# Computed sequence variants of a nanobody against a rhodanese-like domain-containing protein

The target is a rhodanese-like domain-containing protein from Niabella.

Target sequence: MTALGIEAFSQFAEQGLTIIDIRSTELLKQGFIKGSISLGSPAIFGAQIGTLSGFSLSSGFSPVLLVGDAVQDFEPFLQQLPNGSNNWVKGYLEGGFNAWEKAGGAVDLIIDVEVDELIMDIPFDENLVIMDIRPAVNFGNGHLKDAVSLPLAQINDPLRISAIEENDNLYIVGENDDAAFLAATILKKQDIHNLRVVLGGWEVIQSEKKAQIVKEPGMLN

Starting nanobody, numbered sequentially along the chain: QVQLQESGGGLVQAGGSLRLSCAASGITLSDFNAAWYRQTPGKQRERIAIIYVDGDIDYVDSVKGRFTISRDDAKNTMYLQMNSLIPEDTAVYYCNLRAPILLPGTEFWGRGTQVTVSS

A model of the two together, with the target as the first chain:
């Protein structure tokens, strides 16, 4: 896999190649390359990299750029790629995210909140929108009261995106942090910036005694 | 090379049924959000049904209960079963595939097939 210096990496990004940040969500929370997409573990990388391209059978597909930390082990991520798909990755940023920062590259942030903070804010924020990015079946089996279902598979649908209002204070709920930060980076790339990731996701919400959890009527059996 | 090939349009009497097909080549259809659009004369193209990569399905209100979208992964083909047709369903019907996550989304269109419902 090709190591790219900051100049070559930046040139490919300017040509439109997607930057995939494979650092853990703990590192991503401290800052990430503006416009990059989070795939913060080998599991979510394997699950989403093929659907992210949509070009797996097209001669016109664009490979991706990777960014890790300075000592990133890429092998666990590369093992998630199908055989014969080594051309899906153009290369990685030599020196990782730290090299980007040292070069003065544009950095973005995602605000995160704890579950109990979300629950305390619900009655006092008329513009609070809980956006649940879990699969629709999981949403139907249980979700926070008044949450809006926008599954990750549907997050790039123009009709769904156009329904998000400018004043909506979005709270992103995923199955876990990996899924939630992926969804958040996709939304920020679409210029939706008024969002927060709910740390711990559905797993933590289920154990929170103050959480009001409801089921879809058609999903009760 | 990606191609979407539509079939099954034609002339039908009100109350009748048609099944539209959209066969895909050069791509795996189940990797995309797959939709049917229609365009009536003098109006904008309208999405009427979608099946997402996660299997979730949505319809516009005017076709709910009458139309059914489906796909056959083995044939790499999407369908629209159209029942209880009315003259207002007269339109050119298009199939559409859109990448689920990546921006700008990769999108493919069929050439369209005419459906005409006579009263």
């Amino acid at each position: 896999m090709t190591a790219l210096g900051i100049e070559a990496f930046s040139q490919f990004a300017e040509q439109g190649l997607t930057i995939i940040d494979i650092r853990s969500t703990e590192l991503l929370k401290q800052g990430f390359i503006k416009g990059s997409i989070s795939l913060g573990s080998p599991a979510i990388f394997g699950a989403q990299i093929g659907t992210l391209s949509g070009f797996s059978l097209s001669s016109g597909f664009s490979p991706v750029l990777l960014v890790g930390d300075a000592v990133q082990d890429f092998e666990p991520f590369l093992q998630q790629l199908p055989n014969g798909s080594n051309n899906w990755v153009k290369g990685y940023l030599e020196g990782g995210f730290n090299a980007w920062e040292k070069a003065g590259g544009a950095v973005d942030l995602i605000i995160d909140v704890e579950v109990d903070e979300l629950i305390m804010d619900i009655p006092f924020d008329e513009n609070l929108v809980i956006m649940d990015i879990r699969p629709a079946v999981n949403f139907g089996n249980g979700h926070l009261k008044d949450a809006v279902s926008l599954p990750l598979a549907q997050i790039n649908d123009p009709l769904r995106i156009s329904a998000i209002e400018e004043n909506d204070n979005l709270y992103i709920v995923g199955e876990n942090d990996d899924a939630a930060f992926l969804a958040a980076t996709i939304l920020k790339k679409q210029d939706i910036h008024n969002l927060r990731v709910v740390l711990g996701g559905w797993e933590v919400i289920q154990s929170e005694k103050k959480a009001q959890i409801v089921k879809e009527p058609g999903m009760l059996n | 090379q990606v191609q979407l090939q539509e079939s099954g349009g034609g002339l039908v009497q009100a109350g009748g049924s048609l099944r539209l097909s959209c066969a895909a080549s050069g791509i795996t259809l189940s990797d995309f959000n797959a939709a049917w659009y229609r365009q009536t004369p003098g109006k904008q193209r309208e999405r009427i049904a979608i099946i997402y990569v996660d299997g979730d399905i949505d319809y516009v209100d005017s076709v709910k209960g009458r139309f059914t979208i489906s796909r056959d992964d083995a044939k790499n083909t999407m369908y629209l079963q159209m029942n209880s047709l009315i003259p207002e369903d007269t339109a050119v019907y298009y199939c559409n595939l859109r990448a689920p996550i990546l921006l700008p989304g990769t999108e493919f269109w069929g050439r369209g097939t005419q459906v005409t419902v006579s009263s």

The structures and effects described here are computed, with each effect read from a structure prediction model's view of the interface, and none has been confirmed by experiment.

## 1. Arg98→Phe + Thr106→Met

The parent sequence here is the starting nanobody. Swapping Arg98 for Phe and Thr106 for Met, both in CDR3, is predicted to boost binding, and this variant becomes the parent sequence. Arg98 lies against the target's Pro158; Phe98 covers Asn156 and Asp157 as well. Thr106 has no lasting target contact, whereas Met106 reaches Phe61. The larger apolar side chains probably help, but the two swaps are not separated.

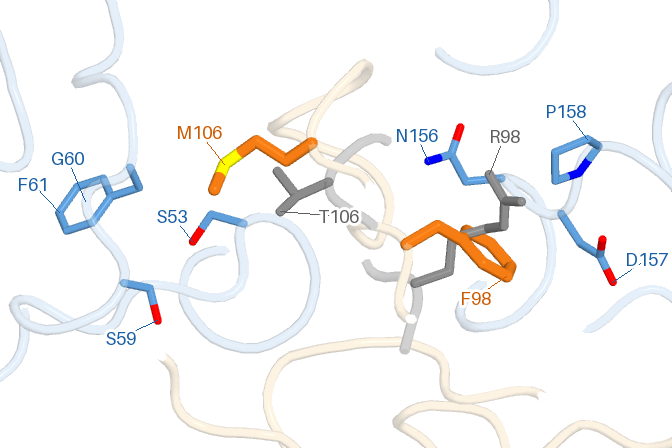
Close-up of Arg98→Phe and Thr106→Met near target residues Phe61, Asn156, Asp157 and Pro158, with the old side chains gray, the new ones orange and the target's residues blue. Dashes in these pictures mark polar contacts in a single prediction; the description keeps to bonds found in a majority of the models.

## 2. Leu102→Val

This CDR3 swap leaves computed binding about the same, so the parent sequence stands. Leu102 sits among the target's Ile37, Ile49 and Leu52. Val102 instead touches Asn156 and Gln190, while the neighboring Ile101 gains a backbone hydrogen bond to Asn156. The new contacts may offset the lost ones.

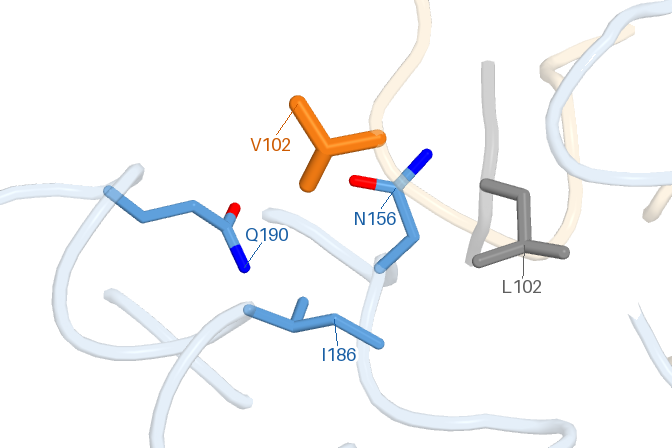
Close-up of Leu102→Val, with the old binder laid onto the new pose and target residues Asn156, Ile186 and Gln190 drawn.

## 3. Thr28→Asn + Asp54→Ile

With Asn at position 28 in CDR1 and Ile at position 54 in CDR2, the variant ranks lower than the parent sequence and is not carried forward. Thr28 has no lasting target contact; Asn28 hydrogen-bonds to Ser56 and Ser58, and its backbone bonds to Ser59. Ile54 keeps Asp54's contact with Ala153, and the binder's Leu102 adds one with Ile20. The contacts do not explain the decline.

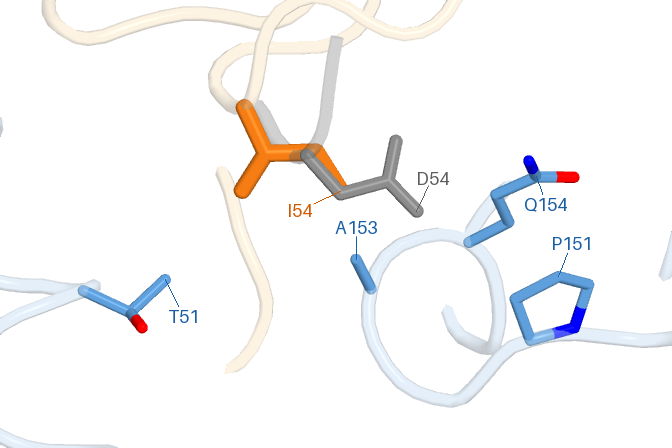
Close-up of Asp54→Ile, with target residues Thr51, Pro151, Ala153 and Gln154 drawn.

## 4. Gly26→Ile + Asp31→Phe

Computed binding goes up when these two CDR1 swaps are made together, and the variant becomes the parent sequence. Residue 26 makes only slight contact with the target, at Ser59 before and Ser56 after. Asp31 lies against Gly54, and Phe31 covers Ser53 too. The binder also shifts, letting Thr28 and Phe32 contact Gly54, with a backbone-to-backbone hydrogen bond from Thr28. Phe31's larger surface is a plausible contributor, though the pair is untested apart.

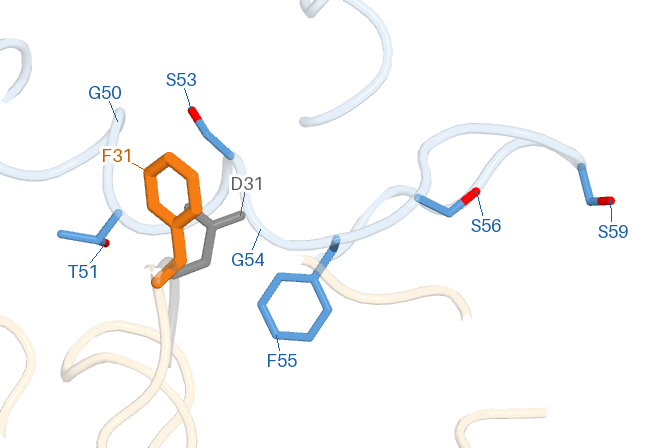
Close-up of Asp31→Phe, with target residues including Thr51, Ser53, Gly54 and Phe55 drawn.

## 5. Tyr52→His + Leu102→Ile

The predicted effect of this CDR2 and CDR3 pair is negative, and the parent sequence is kept. Tyr52 lies against Gln154 and Asp157 and hydrogen-bonds to Asp157. His52 keeps the hydrogen bond and the Gln154 contact but no longer covers Asp157, perhaps because its ring is smaller. Ile102 keeps Gln48, Ile49 and Leu52 but loses Leu39 and a backbone hydrogen bond to Thr18. Phe32 also loses Gly54. Neither swap can be blamed alone.

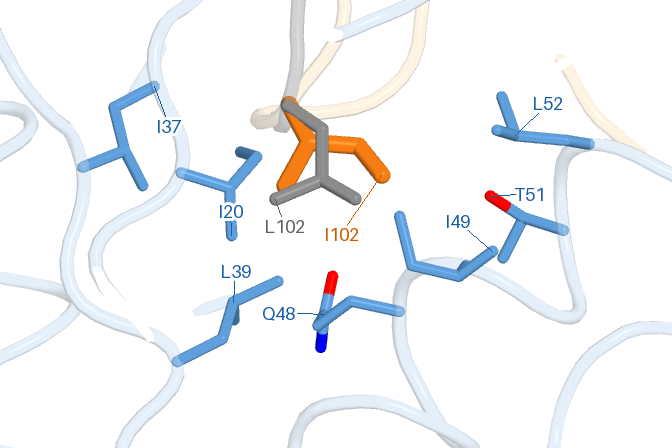
Close-up of Leu102→Ile, with target residues including Ile37, Leu39, Gln48, Ile49 and Leu52 drawn.

## 6. Phe32→Lys + Pro100→Leu

This variant, with one swap in CDR1 and one in CDR3, ranks far lower and is dropped. Phe32 contacts Gly54 and Phe55, but Lys32 only grazes Phe55. Leu100 keeps Thr51 and the backbone hydrogen bond to Asn156, trading Phe55 for Leu52 and Ala153. The binder shifts, and Thr28 loses its backbone bond with Gly54. A charged lysine is likely a poor substitute for an aromatic ring beside Phe55, but the swaps' shares are unknown.

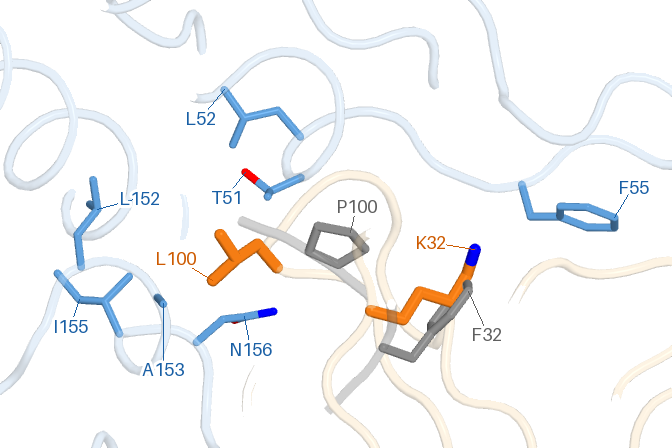
Close-up of Pro100→Leu and Phe32→Lys, with target residues including Thr51, Leu52, Phe55, Ala153 and Asn156 drawn.

## 7. Asp56→Tyr

Replacing this CDR2 aspartate with tyrosine is predicted to diminish binding, so the parent sequence remains. Asp56 hydrogen-bonds to Gln154; Tyr56 loses that bond and leaves only a slight touch. Val53 gains Ala153, but Thr28 and Phe32 lose contact with Gly54, and Phe98 with Asn156. A likely reason is the loss of a polar partner for Gln154.

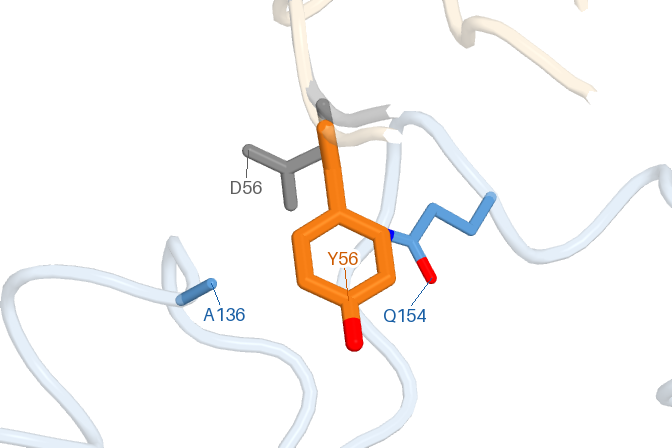
Close-up of Asp56→Tyr, with target residues Ala136 and Gln154 drawn.

## 8. Phe98→Leu + Ile101→Thr

Two CDR3 swaps together give what is expected to be a much weaker binder, which is not carried forward. Phe98 covers Asn156, Asp157 and Pro158, while Leu98 merely brushes them. Ile101 touches Gln48, Leu152, Ala153, Ile155 and Ile186; Thr101 keeps Ala153 and hydrogen-bonds to Gln48, but loses the other three. Pro100 also loses Thr51 and its backbone bond to Asn156. Smaller side chains probably leave this surface less well covered, although the two effects remain entangled.

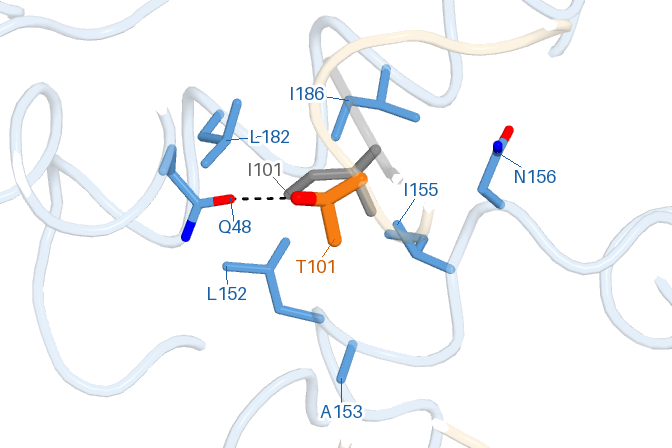
Close-up of Ile101→Thr, with target residues including Gln48, Leu152, Ala153, Ile155 and Ile186 drawn.

## 9. Asp54→Tyr + Pro100→Gly

Against the parent sequence, this CDR2 and CDR3 pair ranks lower and is set aside. Tyr54 retains Asp54's hydrogen bond to Gln154 and its contact with Ala153. Gly100 keeps the backbone hydrogen bond to Asn156 but gives up Thr51 and Phe55, as might be expected without a side chain. Thr28 loses Gly54, and Tyr52 no longer lies against Asp157. New contacts from Ile101, Pro104 and Gly105 do not make up the difference. The pair leaves the cause unresolved.

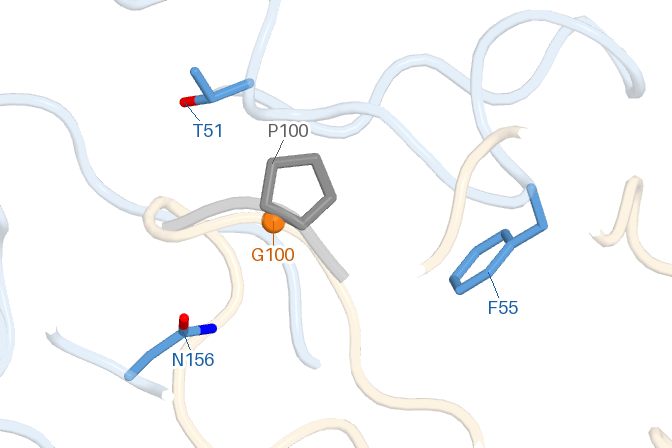
Close-up of Pro100→Gly, with target residues Thr51, Phe55 and Asn156 drawn.

## 10. Pro104→Ser

Computed binding goes down with this CDR3 swap, and the parent sequence is retained. Pro104 rests against Ile37, Lys189 and Gln190, whereas Ser104 has no lasting contact with the target. Thr28 and Phe32 also lose their contacts with Gly54. Serine's small, polar side chain probably cannot replace proline's apolar surface.

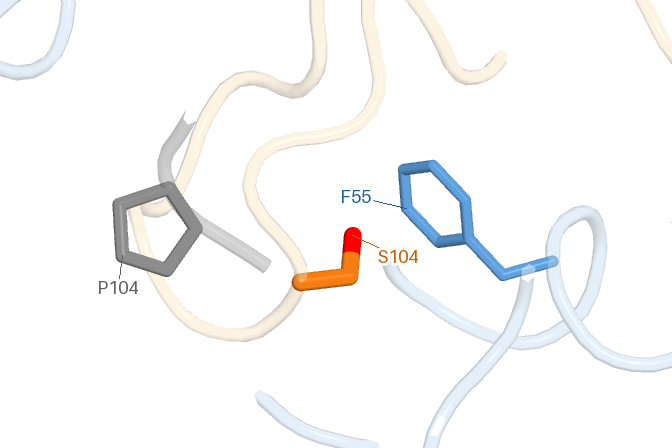
Close-up of Pro104→Ser, with the old binder laid onto the new pose and target residue Phe55 drawn.

## 11. Ala99→Gly

This CDR3 variant is expected to be a stronger binder and becomes the parent sequence. Ala99 makes a backbone hydrogen bond to Asn156; Gly99 only skims that residue. Pro100 loses its own backbone bond to Asn156 as well. The contacts therefore do not explain the gain, which comes despite fewer listed interactions.

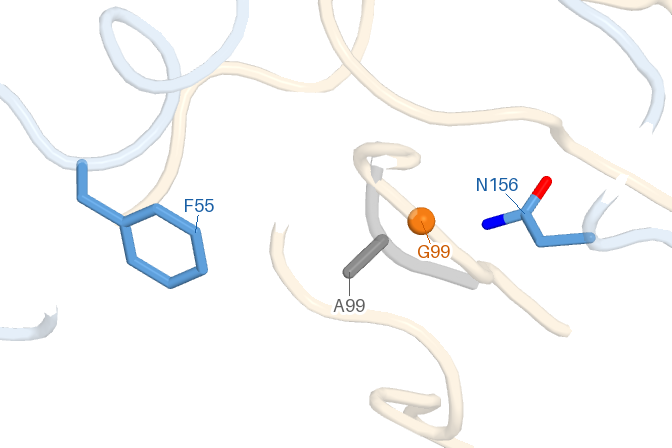
Close-up of Ala99→Gly, with target residues Phe55 and Asn156 drawn.

## 12. Thr28→Ile + Leu102→Met

The predicted effect of this CDR1 and CDR3 pair is strongly negative, and it is not adopted. Ile28 still touches Gly54 but lacks Thr28's backbone bond with it. Met102 gains Ile20 and keeps Leu39 and Gln48, but loses Ile49, Leu52 and the backbone bond to Thr18. Phe31, Leu103 and Pro104 each lose a contact too. Methionine's longer, more flexible chain may suit the site less well than leucine, but Thr28→Ile could share the blame.

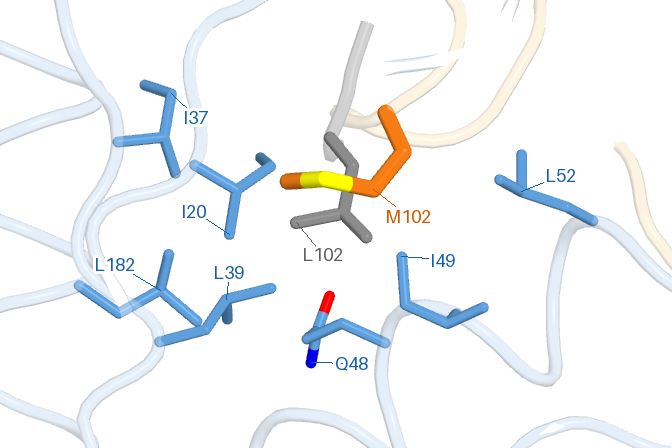
Close-up of Leu102→Met, with target residues including Ile20, Leu39, Gln48, Ile49 and Leu52 drawn.

## 13. Ile27→Val + Ile101→Leu

Here the variant ranks level with the parent sequence, which stays in place. In CDR1, Val27 preserves Ile27's contact with Phe55. In CDR3, Leu101 keeps Leu152 and Ile186, adding Gln48 and a backbone hydrogen bond to Asn156. Both swaps exchange one aliphatic side chain for another, which may be why little changes overall.

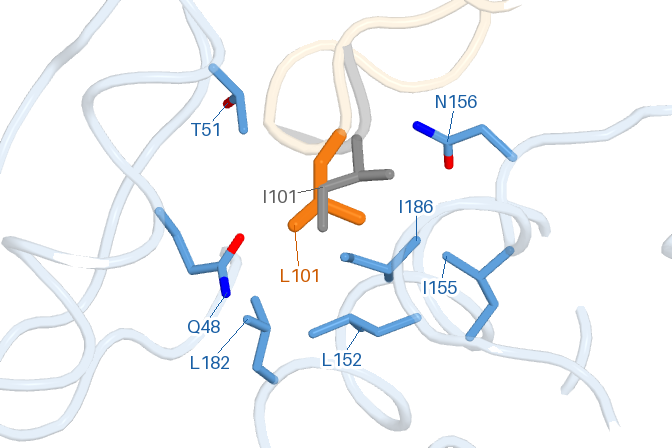
Close-up of Ile101→Leu, with target residues including Gln48, Leu152, Asn156 and Ile186 drawn.

## 14. Gly99→Arg

Putting arginine at this CDR3 position is predicted to diminish binding greatly, and the parent sequence is kept. Gly99 only skims Asn156. Arg99 hydrogen-bonds to the backbone of Thr51, and its own backbone bonds to Asn156. Meanwhile Thr28 loses its backbone bond with Gly54, Phe31 loses Ser53 and Phe98 loses Asn156. The bulky, charged side chain probably disturbs its surroundings more than its new bonds repay.

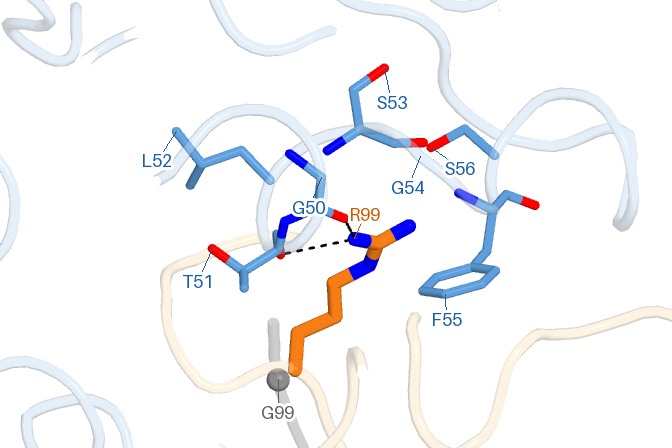
Close-up of Gly99→Arg, with target residues including Thr51, Leu52, Ser53, Gly54 and Phe55 drawn.

## 15. Asp56→Tyr + Leu102→Ile

Together, these CDR2 and CDR3 swaps make a variant that ranks far lower and goes no further. Tyr56 again loses the hydrogen bond to Gln154. Ile102 still reaches Leu39, Gln48, Ile49 and Leu52, but without Leu102's backbone bond to Thr18. Val2 and Ile27 gain Phe61, while Leu103 loses Pro63 and Pro104 loses Ile37. The missing polar contact at Gln154 may contribute, but the pair does not apportion the loss.

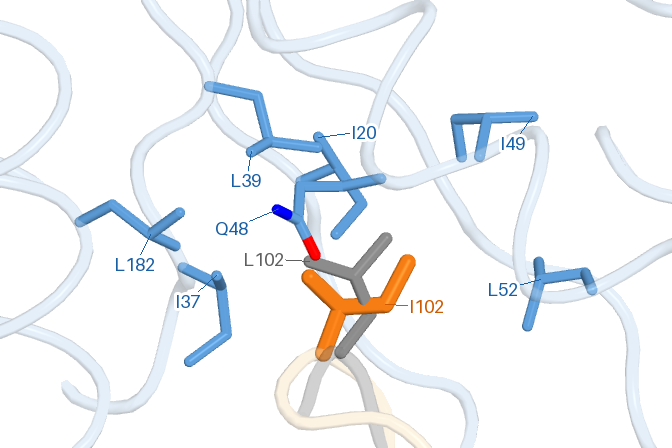
Close-up of Leu102→Ile, with target residues including Ile37, Leu39, Gln48, Ile49 and Leu52 drawn.

## 16. Tyr52→Lys

This CDR2 swap is expected to yield a much weaker binder, so the parent sequence stays. Tyr52 covers Gln154 and Asp157 and hydrogen-bonds to Asp157. Lys52 only grazes Gln154 and has no listed contact with Asp157, despite their opposite charges. Gly99 and Pro100 gain backbone bonds to Asn156, yet Thr28 loses its own with Gly54. Losing the aromatic surface is a likely reason.

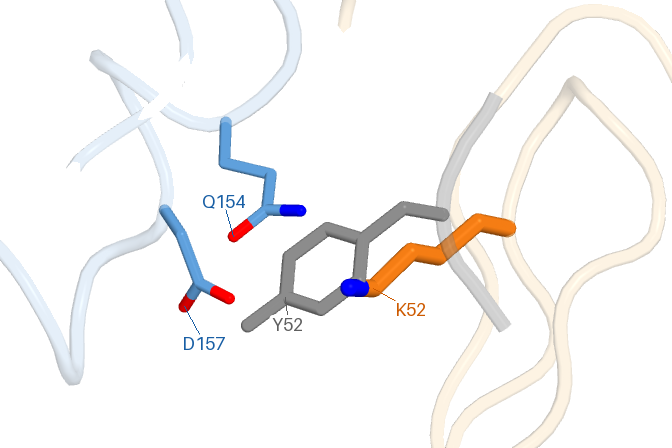
Close-up of Tyr52→Lys, with target residues Gln154 and Asp157 drawn.

## 17. Phe98→Gln

Glutamine at this CDR3 position ranks lower than the parent phenylalanine and is not carried forward. Phe98 spans Asn156, Asp157 and Pro158, and Gln98 keeps only Pro158. A polar, non-aromatic side chain probably covers this patch less fully.

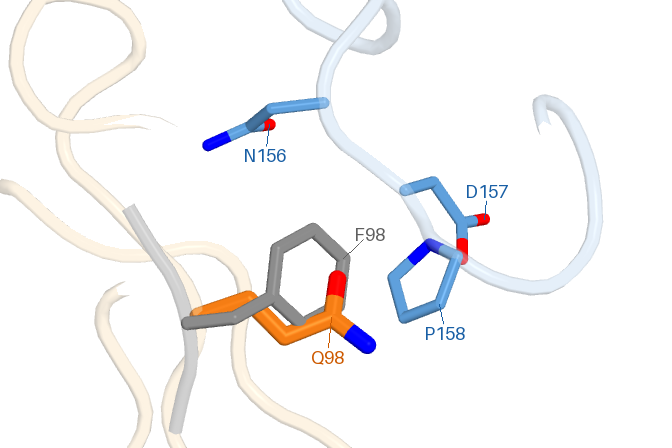
Close-up of Phe98→Gln, with target residues Asn156, Asp157 and Pro158 drawn.

## Overall best design

The best design is the Ala99→Gly variant, which carries Gly26→Ile, Asp31→Phe, Arg98→Phe, Ala99→Gly and Thr106→Met relative to the start. It is predicted to bind far more strongly than the starting nanobody.

Final sequence: QVQLQESGGGLVQAGGSLRLSCAASIITLSFFNAAWYRQTPGKQRERIAIIYVDGDIDYVDSVKGRFTISRDDAKNTMYLQMNSLIPEDTAVYYCNLFGPILLPGMEFWGRGTQVTVSS

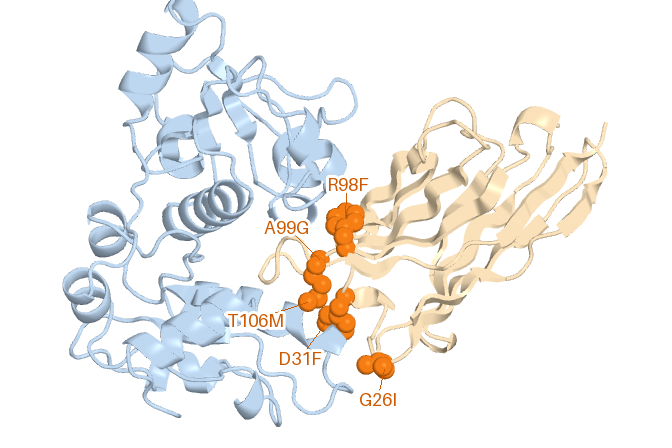
The whole final complex, with the target pale blue, the binder pale orange and the side chains that differ from the start shown as orange spheres.

## What this target wants from a binder

The predictions favor an aromatic side chain at position 98, over the target's Asn156, Asp157 and Pro158: phenylalanine ranks above glutamine, and the paired results with arginine and leucine agree. Next to it, position 99 favors glycine; alanine ranks lower and arginine far lower.

In CDR2, Tyr52 appears important for covering Asp157, and lysine is a poor replacement. Asp56 suits Gln154 better than tyrosine does. In CDR3, Pro104 supplies apolar contact near Ile37, Lys189 and Gln190 that serine does not.

Other lessons are less certain. Phe31 and Met106 arrive in favorable pairs, so their own shares are unknown. Position 101 seems to accept isoleucine or leucine, while threonine appears only in an unfavorable pair. Leu102 sits in an apolar pocket, yet valine alone was neutral in an earlier parent sequence; isoleucine and methionine fared worse only alongside other swaps. Changes at Thr28, Phe32, Asp54 and Pro100 also appear only in unfavorable pairs, so keeping these residues is the cautious choice.

What to avoid, on these predictions, is bulk or charge at position 99, lysine at position 52, and the loss of aromatic cover at position 98. New hydrogen bonds alone are a weak guide: Gly99→Arg gains them and still ranks far lower.